# Design review of a minibinder against a Magnetovibrio DUF6314 protein

The target was a DUF6314 domain-containing protein from Magnetovibrio, possibly one domain of a longer chain. The site lay mostly on its β-strands, where an exposed strand edge ran beside a hydrophobic patch and a mix of aromatic and charged side chains.

Target sequence: MGRSTQGAPLNVEDLYGFLEGTWQFERKVHDTLLGQEGDCIGVAQFYANGNTLNYEEEGELTMGEIVVSTERKYLYKFIAPSMAEVRFSDGRFFHVLDLTKGMVRVEHQCGDDTYHGVYRVVEPRMWLSVWRIIGPRKSQVITTRYLRVTAN

Starting 90-residue binder: MENFKVEFPNEEKKKRLAREIVEELEAFIDFLAGMDEKGPYKLKLRIKLKDENGEPEVKVTLDVDKENSIDIFIEALKELVEYLRGVVEE

Co-folded model of the target and the binder:
């Protein structure tokens, strides 16, 4: 994975400060069972609330003639400046995020489905996530590229 | 039933458009069934079918009122497919 990628990942010691604010994202969803792809473009925001960043995203997913407006929420609960517990909006635990080495591999099990995630900080204003979801009826790769929106 | 609305341009095109939309929706339902279920989604659908002039040919919207899992949205989509199949059979 990523052998021809540009540059080494950037270490993040202040994850809260790095994430807080507004990001544009581009997401590709590749379903390897069905041979189908969807593209999603949108905006994600991390809102400060004490030692939590409330994550909210809005996007448009397109597959063929179908267009779907999407909204998703997560909670990033910080247990140290460099480390957050990522939780679903209902509070269930998802995974830990620690980007002190600029990259991290994470896993989550949901029933018979396994989620393998990789996060990578490419530049001070750009980070990526790649999720591979594998289960009895699922085989998808979801790649998201986040680019910080410049405040003017 | 209140989750969707369909406005066809005229009766002549109705069956053909319904058939085309069913094909698109069935492919999309299969795609959603394989998607990440990492938490609740809020989803609102519209369809971008265009006539020979590039203008929207049919208006289809589907909106589920609350944050839902993908499987709840899929059930709403299946109801829309069922309605459209009825149009095809007329």
């Amino acid at each position: 994975m990523g052998r021809s990628t540009q540059g080494a990942p950037l270490n993040v010691e202040d994850l809260y400060g790095f994430l807080e604010g507004t990001w544009q994202f581009e997401r590709k969803v590749h379903d390897t069972l069905l041979g189908q792809e969807g593209d999603c473009i949108g905006v994600a925001q991390f809102y400060a609330n004490g030692n939590t960043l409330n994550y909210e995203e809005e996007g448009e997913l397109t597959m063929g003639e179908i267009v779907v407006s999407t909204e998703r929420k997560y909670l990033y609960k910080f247990i140290a400046p460099s480390m957050a517990e990522v939780r679903f909006s209902d509070g269930r635990f998802f995974h830990v995020l620690d980007l002190t080495k600029g990259m991290v591999r994470v896993e989550h099990q949901c029933g018979d489905d396994t989620y393998h995630g990789v996060y990578r900080v490419v530049e001070p204003r750009m980070w990526l996530s790649v999720w591979r979801i594998i289960g009895p009826r699922k085989s998808q790769v979801i790649t998201t590229r986040y680019l910080r929106v410049t405040a003017n | 039933m209140e989750n969707f609305k369909v406005e066809f341009p005229n009766e002549e095109k109705k069956k053909r458009l319904a058939r085309e939309i069913v094909e698109e929706l069935e492919a999309f339902i299969d795609f959603l069934a394989g998607m990440d279920e990492k938490g609740p989604y809020k989803l609102k659908l519209r369809i971008k079918l265009k006539d020979e002039n590039g203008e929207p040919e049919v208006k289809v919207t589907l909106d589920v009122d609350k944050e839902n899992s993908i499987d709840i949205f899929i059930e709403a989509l299946k109801e829309l497919v069922e309605y459209l199949r009825g149009v095809v059979e007329e």

In the starting model, the binder's first strand paired with the target's edge from Glu65 to Glu71. Its first helix covered target Val29, Leu61, Met63, Ile66 and Val68, and the loop joining helix to strand passed target Tyr115 and Arg72.

All structures and effects on binding were computed, not measured. Each candidate was made from the current lead, initially the starting design, and compared with it. All mutations were in the binder.

1. Phe31 to Asp, Asp36 to Trp and Arg46 to Lys gave a far poorer predicted binder, with no reliable placement on the target. Helix residue Phe31 had rested against target Val29, Asp31 and Met63. An aspartate there would put a negative charge beside both greasy side chains and another acid, a plausible cause, although the loop and strand mutations may have contributed.

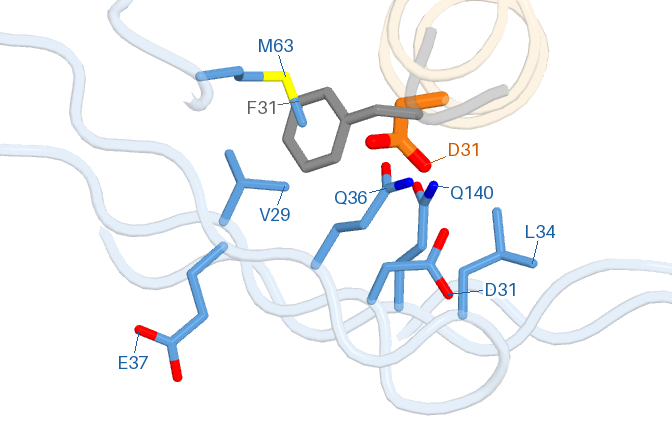
Binder Phe31 to Asp near target Val29, Asp31 and Met63, with the old side chain gray, the new one orange and target residues blue. Dashes in these pictures mark polar contacts in a single prediction; the text counts only contacts that most of the models share.

2. Lys5 to Glu, Glu37 to Lys and Tyr41 to Trp left predicted binding essentially unchanged. Position 5 made no lasting contact, and loop position 37 only grazed the target. Trp41 gave up the tyrosine's hydrogen bond to target Arg72 but lay against both Arg72 and Thr70, perhaps an even trade. The starting design remained the lead.

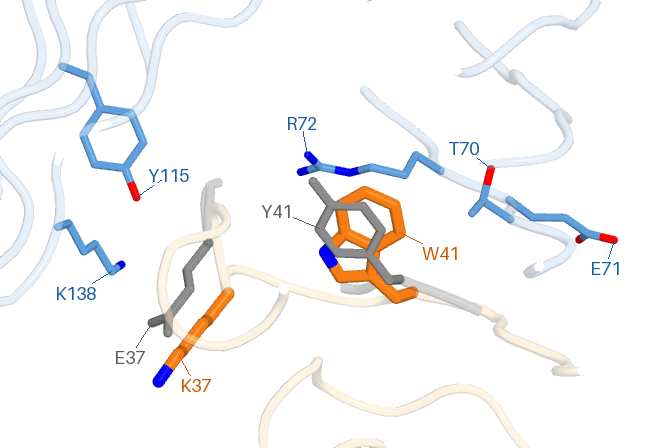
Binder Tyr41 to Trp and Glu37 to Lys, with target Thr70, Arg72, Tyr115 and Lys138.

3. With Phe28 to Tyr, Ala33 to Asp and Met35 to Tyr, the calculation showed no real preference. On the helix, Tyr28 kept the ring's hydrophobic contacts and hydrogen-bonded to the backbone of target Leu61, while Asp33 formed a salt bridge with target Arg137. Tyr35 reached target Val29 and Ile142. Possibly offsetting these gains, binder Phe31 lost its backbone hydrogen bond to target Gln140 and binder Leu45 left the hydrophobic patch. The mutations were not kept.

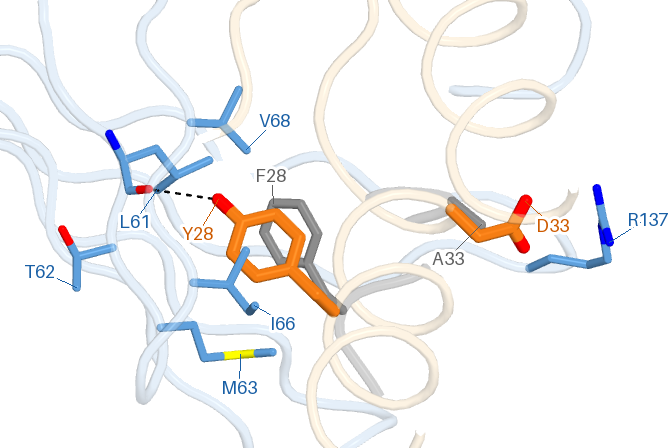
Binder Phe28 to Tyr and Ala33 to Asp, with target Leu61, Met63, Ile66, Val68 and Arg137.

4. Phe31 to Leu, Leu45 to Tyr and Lys48 to Pro weakened predicted binding. Leu31 still touched target Val29 and Met63, but on the strand Tyr45 lost contact with target Val68. Pro48, which has no amide hydrogen to donate, lost the backbone pairing with target Glu65. A loosened strand may therefore have mattered as much as the smaller helix residue.

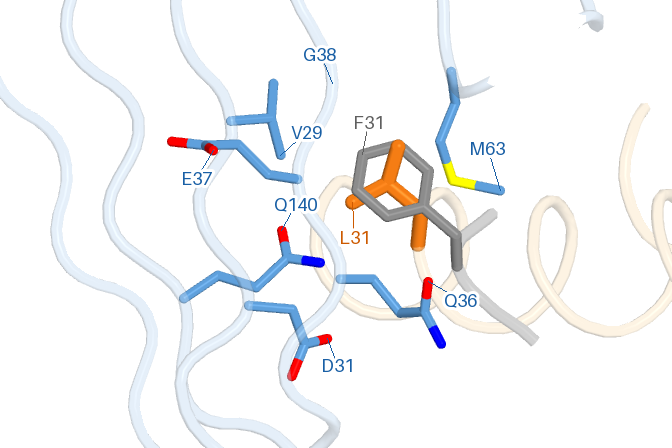
Binder Phe31 to Leu among target Val29, Gln36, Glu37 and Met63.

5. The helix mutations Leu25 to Met, Ala27 to Ile and Phe28 to Asn were disfavored by the calculation. Met25 no longer reached target Ile66, and Ile27 stayed peripheral. Where Phe28 had spanned target Leu61, Met63, Ile66 and Val68, the small, polar asparagine met only Met63, probably leaving the patch poorly covered.

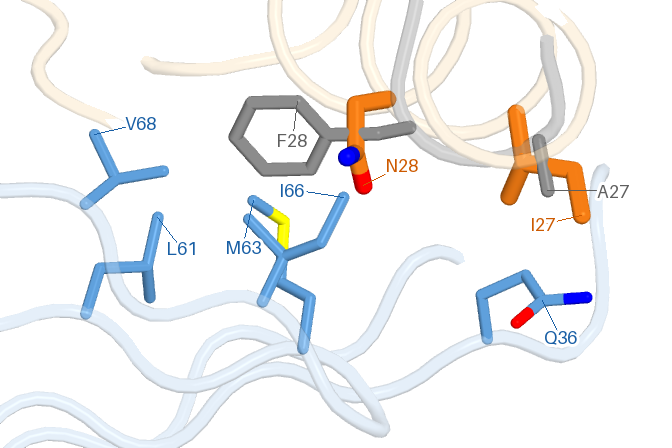
Binder Phe28 to Asn and Ala27 to Ile, with target Gln36, Leu61, Met63, Ile66 and Val68.

6. Phe28 to Met with Asp36 to Glu made about as good a predicted binder as the lead. Methionine retained target Met63, Ile66 and Val68, suggesting that position 28 needed hydrophobic bulk more than a ring. The longer Glu36 hydrogen-bonded to target Tyr115, which the aspartate had only brushed, but no net gain followed and the lead was unchanged.

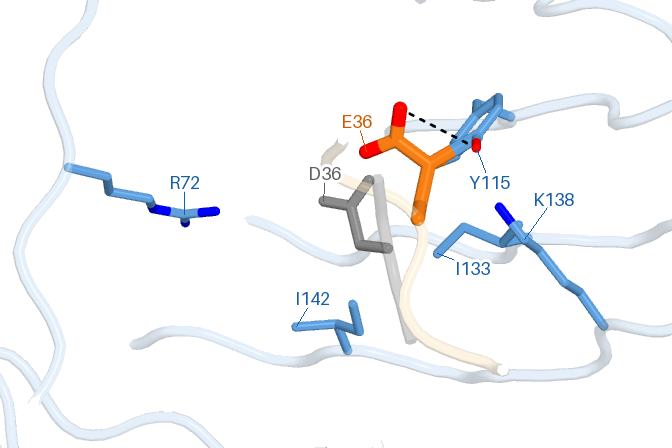
Binder Asp36 to Glu near target Tyr115, Ile133 and Lys138.

7. Glu24 to Phe, Glu37 to Arg and Lys42 to Asn produced a poorer predicted binder. Phe24 stayed against target Glu65 and Ile66 but could not reproduce the glutamate's hydrogen bond to the Glu65 backbone. Arg37 brought a positive charge close to target Lys138, and either change could have been costly. Asn42 preserved the strand pairing with target Glu71.

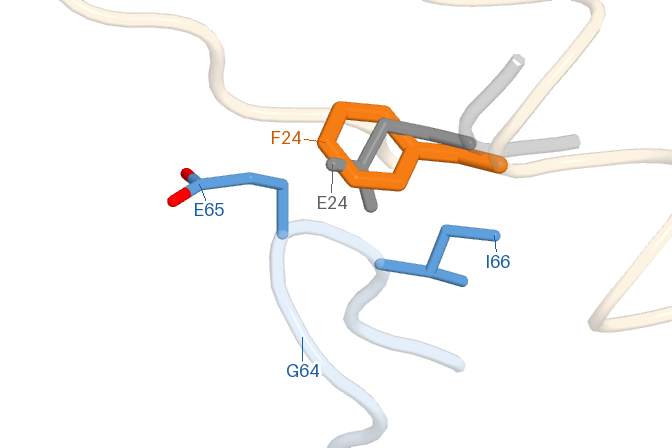
Binder Glu24 to Phe beside target Gly64, Glu65 and Ile66.

8. Predicted binding was much weaker with Phe31 to Met, Glu37 to Lys and Lys42 to Leu. The complex was too uncertain for new contacts to be read. Lys37 had been tolerated in candidate 2, so suspicion fell on losing the Phe31 ring from target Val29 and Met63, or on Leu42 opposite target Glu71.

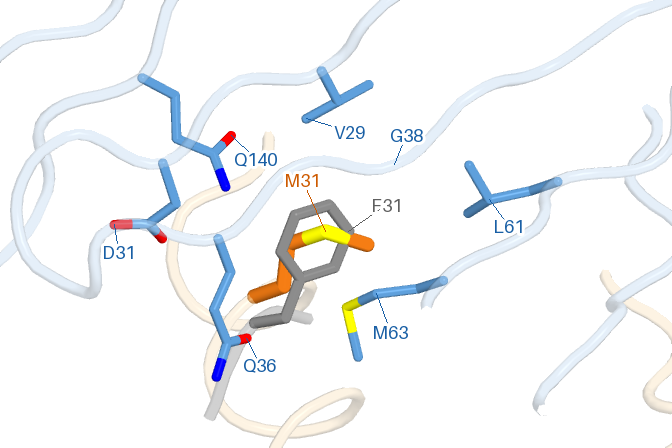
Binder Phe31 to Met near target Val29, Asp31 and Met63.

9. Leu43 to Glu and Leu45 to Val were disfavored by the calculation, which found no dependable binding arrangement. These strand leucines had covered target Ile66, Val68 and Thr70. Charging one and shortening the other probably removed hydrophobic support for the paired strands.

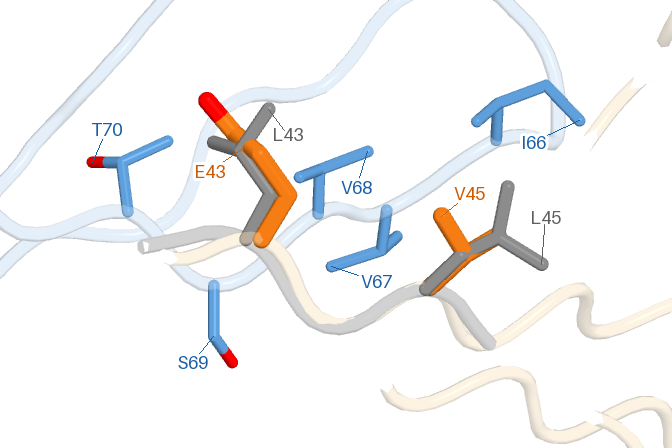
Binder Leu43 to Glu and Leu45 to Val along the target strand from Ile66 to Thr70.

10. Asp30 to Pro, Lys38 to Glu and Arg46 to Thr gave a far better predicted binder, which became the current lead. Loop residue Lys38 had made no stable contact. Glu38 formed a salt bridge with target Arg92, hydrogen-bonded to His108 and nestled against Phe88 and Cys110. An acid suited these partners and was the likeliest source of the gain, though it was not tested alone. Pro30 kept the helix's contact with target Leu34. Thr46 kept the backbone pairing with target Val67 while giving up the salt bridge to Glu60, and binder Lys48 lost its pairing with target Glu65.

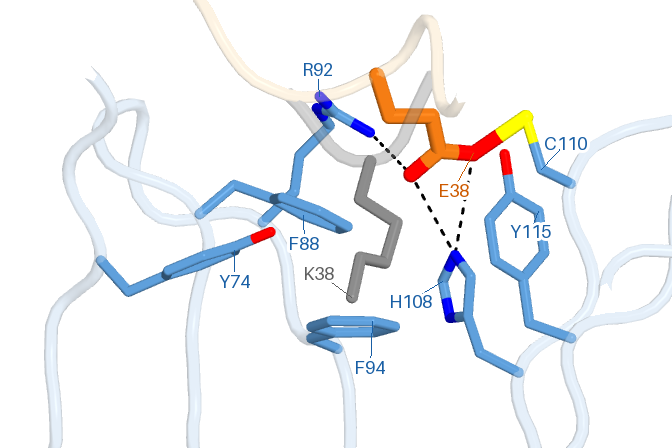
Binder Lys38 to Glu among target Phe88, Arg92, His108 and Cys110.

11. Asp36 to Met and Pro40 to Glu strengthened predicted binding, and both were carried forward. In the lead, Asp36 had hydrogen-bonded to target Tyr115. Methionine instead reached into the aromatic cluster of target Phe88, Phe94 and Tyr115, a natural setting for a flexible, nonpolar chain. Glu40 only skimmed target Ser89, which the proline had rested on, so the contacts pointed more toward Met36.

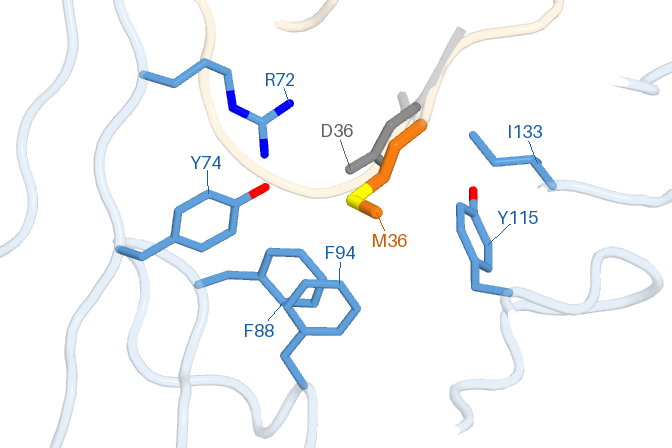
Binder Asp36 to Met with target Phe88, Phe94 and Tyr115.

12. The calculation strongly disfavored Gly34 to Ser, Glu37 to Asp and Glu38 to Met. Met38 found target Tyr74, Phe88 and Phe94 but lost the polar bonds to Arg92 and His108, while binder Met36 lost touch with target Phe94. The shorter Asp37 lacked the salt bridge that Glu37 had by then formed with target Lys138. Ser34, on the helix, gained a hydrogen bond to target Asp31, apparently too little to make up for the loop's lost charge pairs.

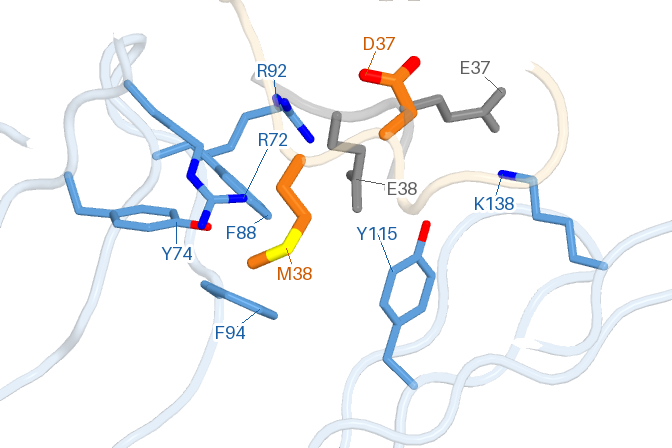
Binder Glu38 to Met and Glu37 to Asp, with target Tyr74, Phe88, Arg92, Phe94 and Lys138.

13. Glu37 to Lys, Gly39 to Gln and Lys44 to Trp yielded a poorer predicted binder. Gln39 added hydrogen bonds to target Arg72 and Tyr74, and Trp44 lay over target Ser69 and Glu71. However, binder Glu38 and Tyr41 lost their hydrogen bonds to target Arg72, hinting that replacing the glycine had shifted the loop. Lys37 also forfeited the salt bridge to target Lys138, which had been absent from the lead when candidate 2 tolerated this mutation.

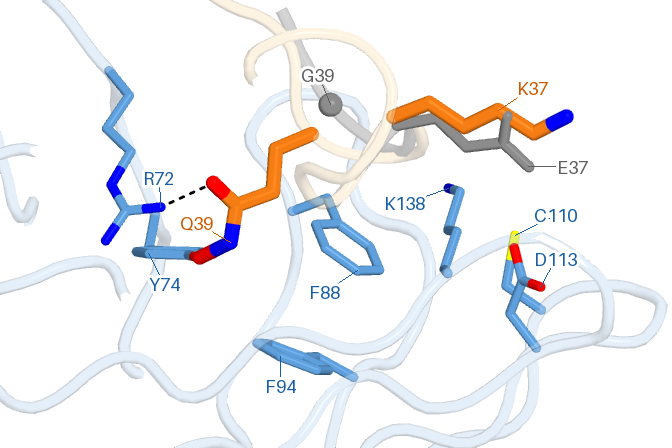
Binder Gly39 to Gln and Glu37 to Lys, with target Arg72, Tyr74, Phe88 and Lys138.

14. Ala33 to Asn, Met36 to Leu and Lys44 to Tyr made predicted binding far weaker. Asn33 remained peripheral, and Tyr44 kept the backbone pairing with target Ser69. Leu36 retained target Tyr115 but missed Phe88 and Phe94, suggesting that its branched chain lacked methionine's reach. Binder Glu38 also lost its backbone hydrogen bond to target Arg72.

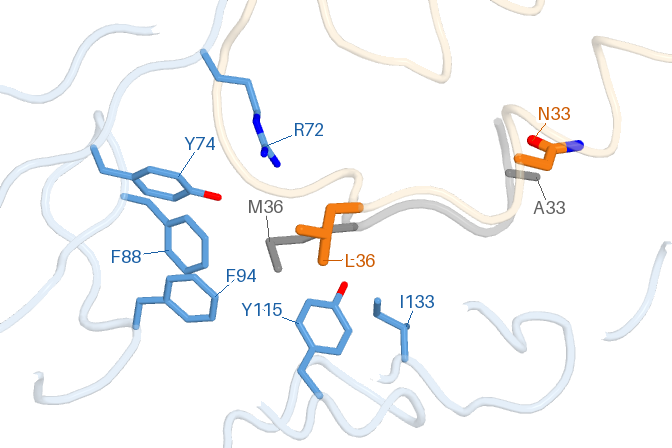
Binder Met36 to Leu and Ala33 to Asn, with target Phe88, Phe94 and Tyr115.

15. Phe28 to Met, Tyr41 to Trp and Lys48 to Thr were favored by the calculation, and this candidate became the current lead. Met28 covered target Met63, Ile66 and Val68, and Trp41 lay against target Thr70 and Arg72. Position 48 stayed marginal. Nearby, binder Leu25 regained target Ile66 and the Glu40 backbone hydrogen-bonded to target Arg72. Met28 and Trp41 had each appeared in a neutral candidate earlier, so the contacts did not clearly explain the gain.

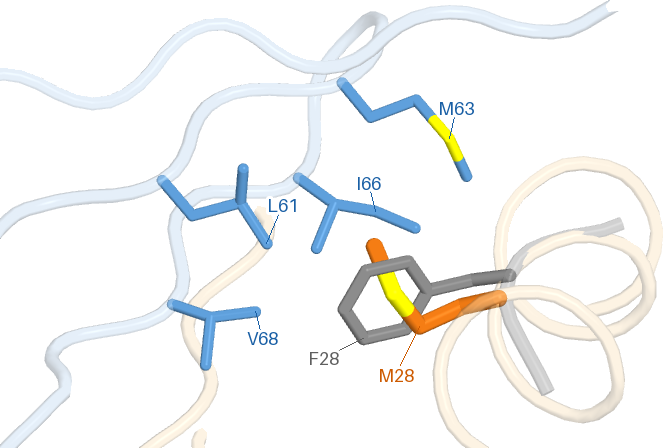
Binder Phe28 to Met with target Leu61, Met63, Ile66 and Val68.

16. Phe31 to Ala, Glu40 to Lys and Thr48 to Asn gave a much poorer predicted binder. Alanine was too small to keep the ring's contacts with target Val29, Asp31, Gln36, Glu37 and Met63, and the backbone hydrogen bond to Gln140 disappeared. Lys40 lost the hydrogen bonds to target Arg72 and Ser89, while Asn48 made little contact. Both the vacated space and the loosened loop probably counted.

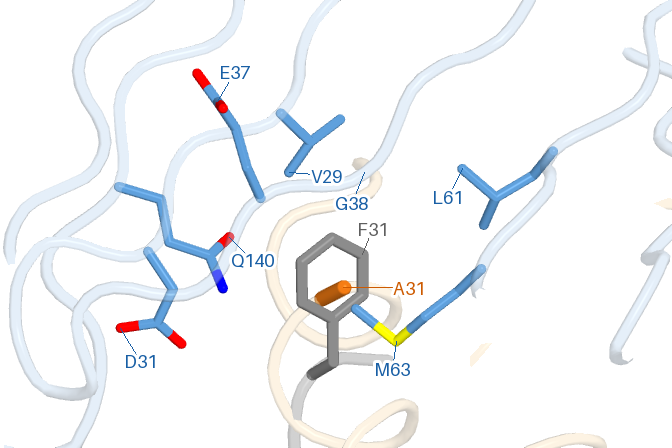
Binder Phe31 to Ala near target Val29, Asp31, Met63 and Gln140.

Candidate 15 was the best design overall, a far better predicted binder than the start, with a confidently modelled interface. It combined the mutations of candidates 10, 11 and 15.

Final sequence: MENFKVEFPNEEKKKRLAREIVEELEAMIPFLAGMMEEGEWKLKLTITLKDENGEPEVKVTLDVDKENSIDIFIEALKELVEYLRGVVEE

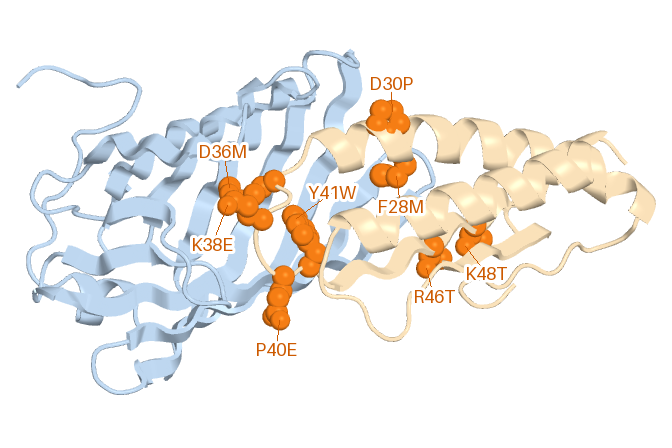
The final complex, with the target pale blue, the binder pale orange and side chains that differ from the start as orange spheres.

The predictions favored a binder that held this target with its helix, loop and strand together. Because mutations came in groups, the preferences at single positions were inferences.

On the helix, the predictions favored Phe31 against target Val29 and Met63, and every candidate that replaced it fared worse. Position 28 needed a sizeable, mostly nonpolar side chain over target Met63, Ile66 and Val68, with Met, Phe and Tyr all acceptable.

In the loop, they favored a long, unbranched Met36 in the target's aromatic cluster, Glu38 facing target Arg92 and His108, and Glu37 within reach of target Lys138. An aromatic residue at position 41 suited target Arg72. On the strand, they favored backbone pairing with target Val67, Ser69 and Glu71, supported by Leu43 and Leu45.

The changes to avoid, on these predictions, were small polar residues over the hydrophobic patch, a charge at position 43, proline in the pairing strand, loss of the loop's glutamates, and bulky replacements for Gly39 or Lys44. Added hydrogen bonds did not help predicted binding when established contacts were lost along the way.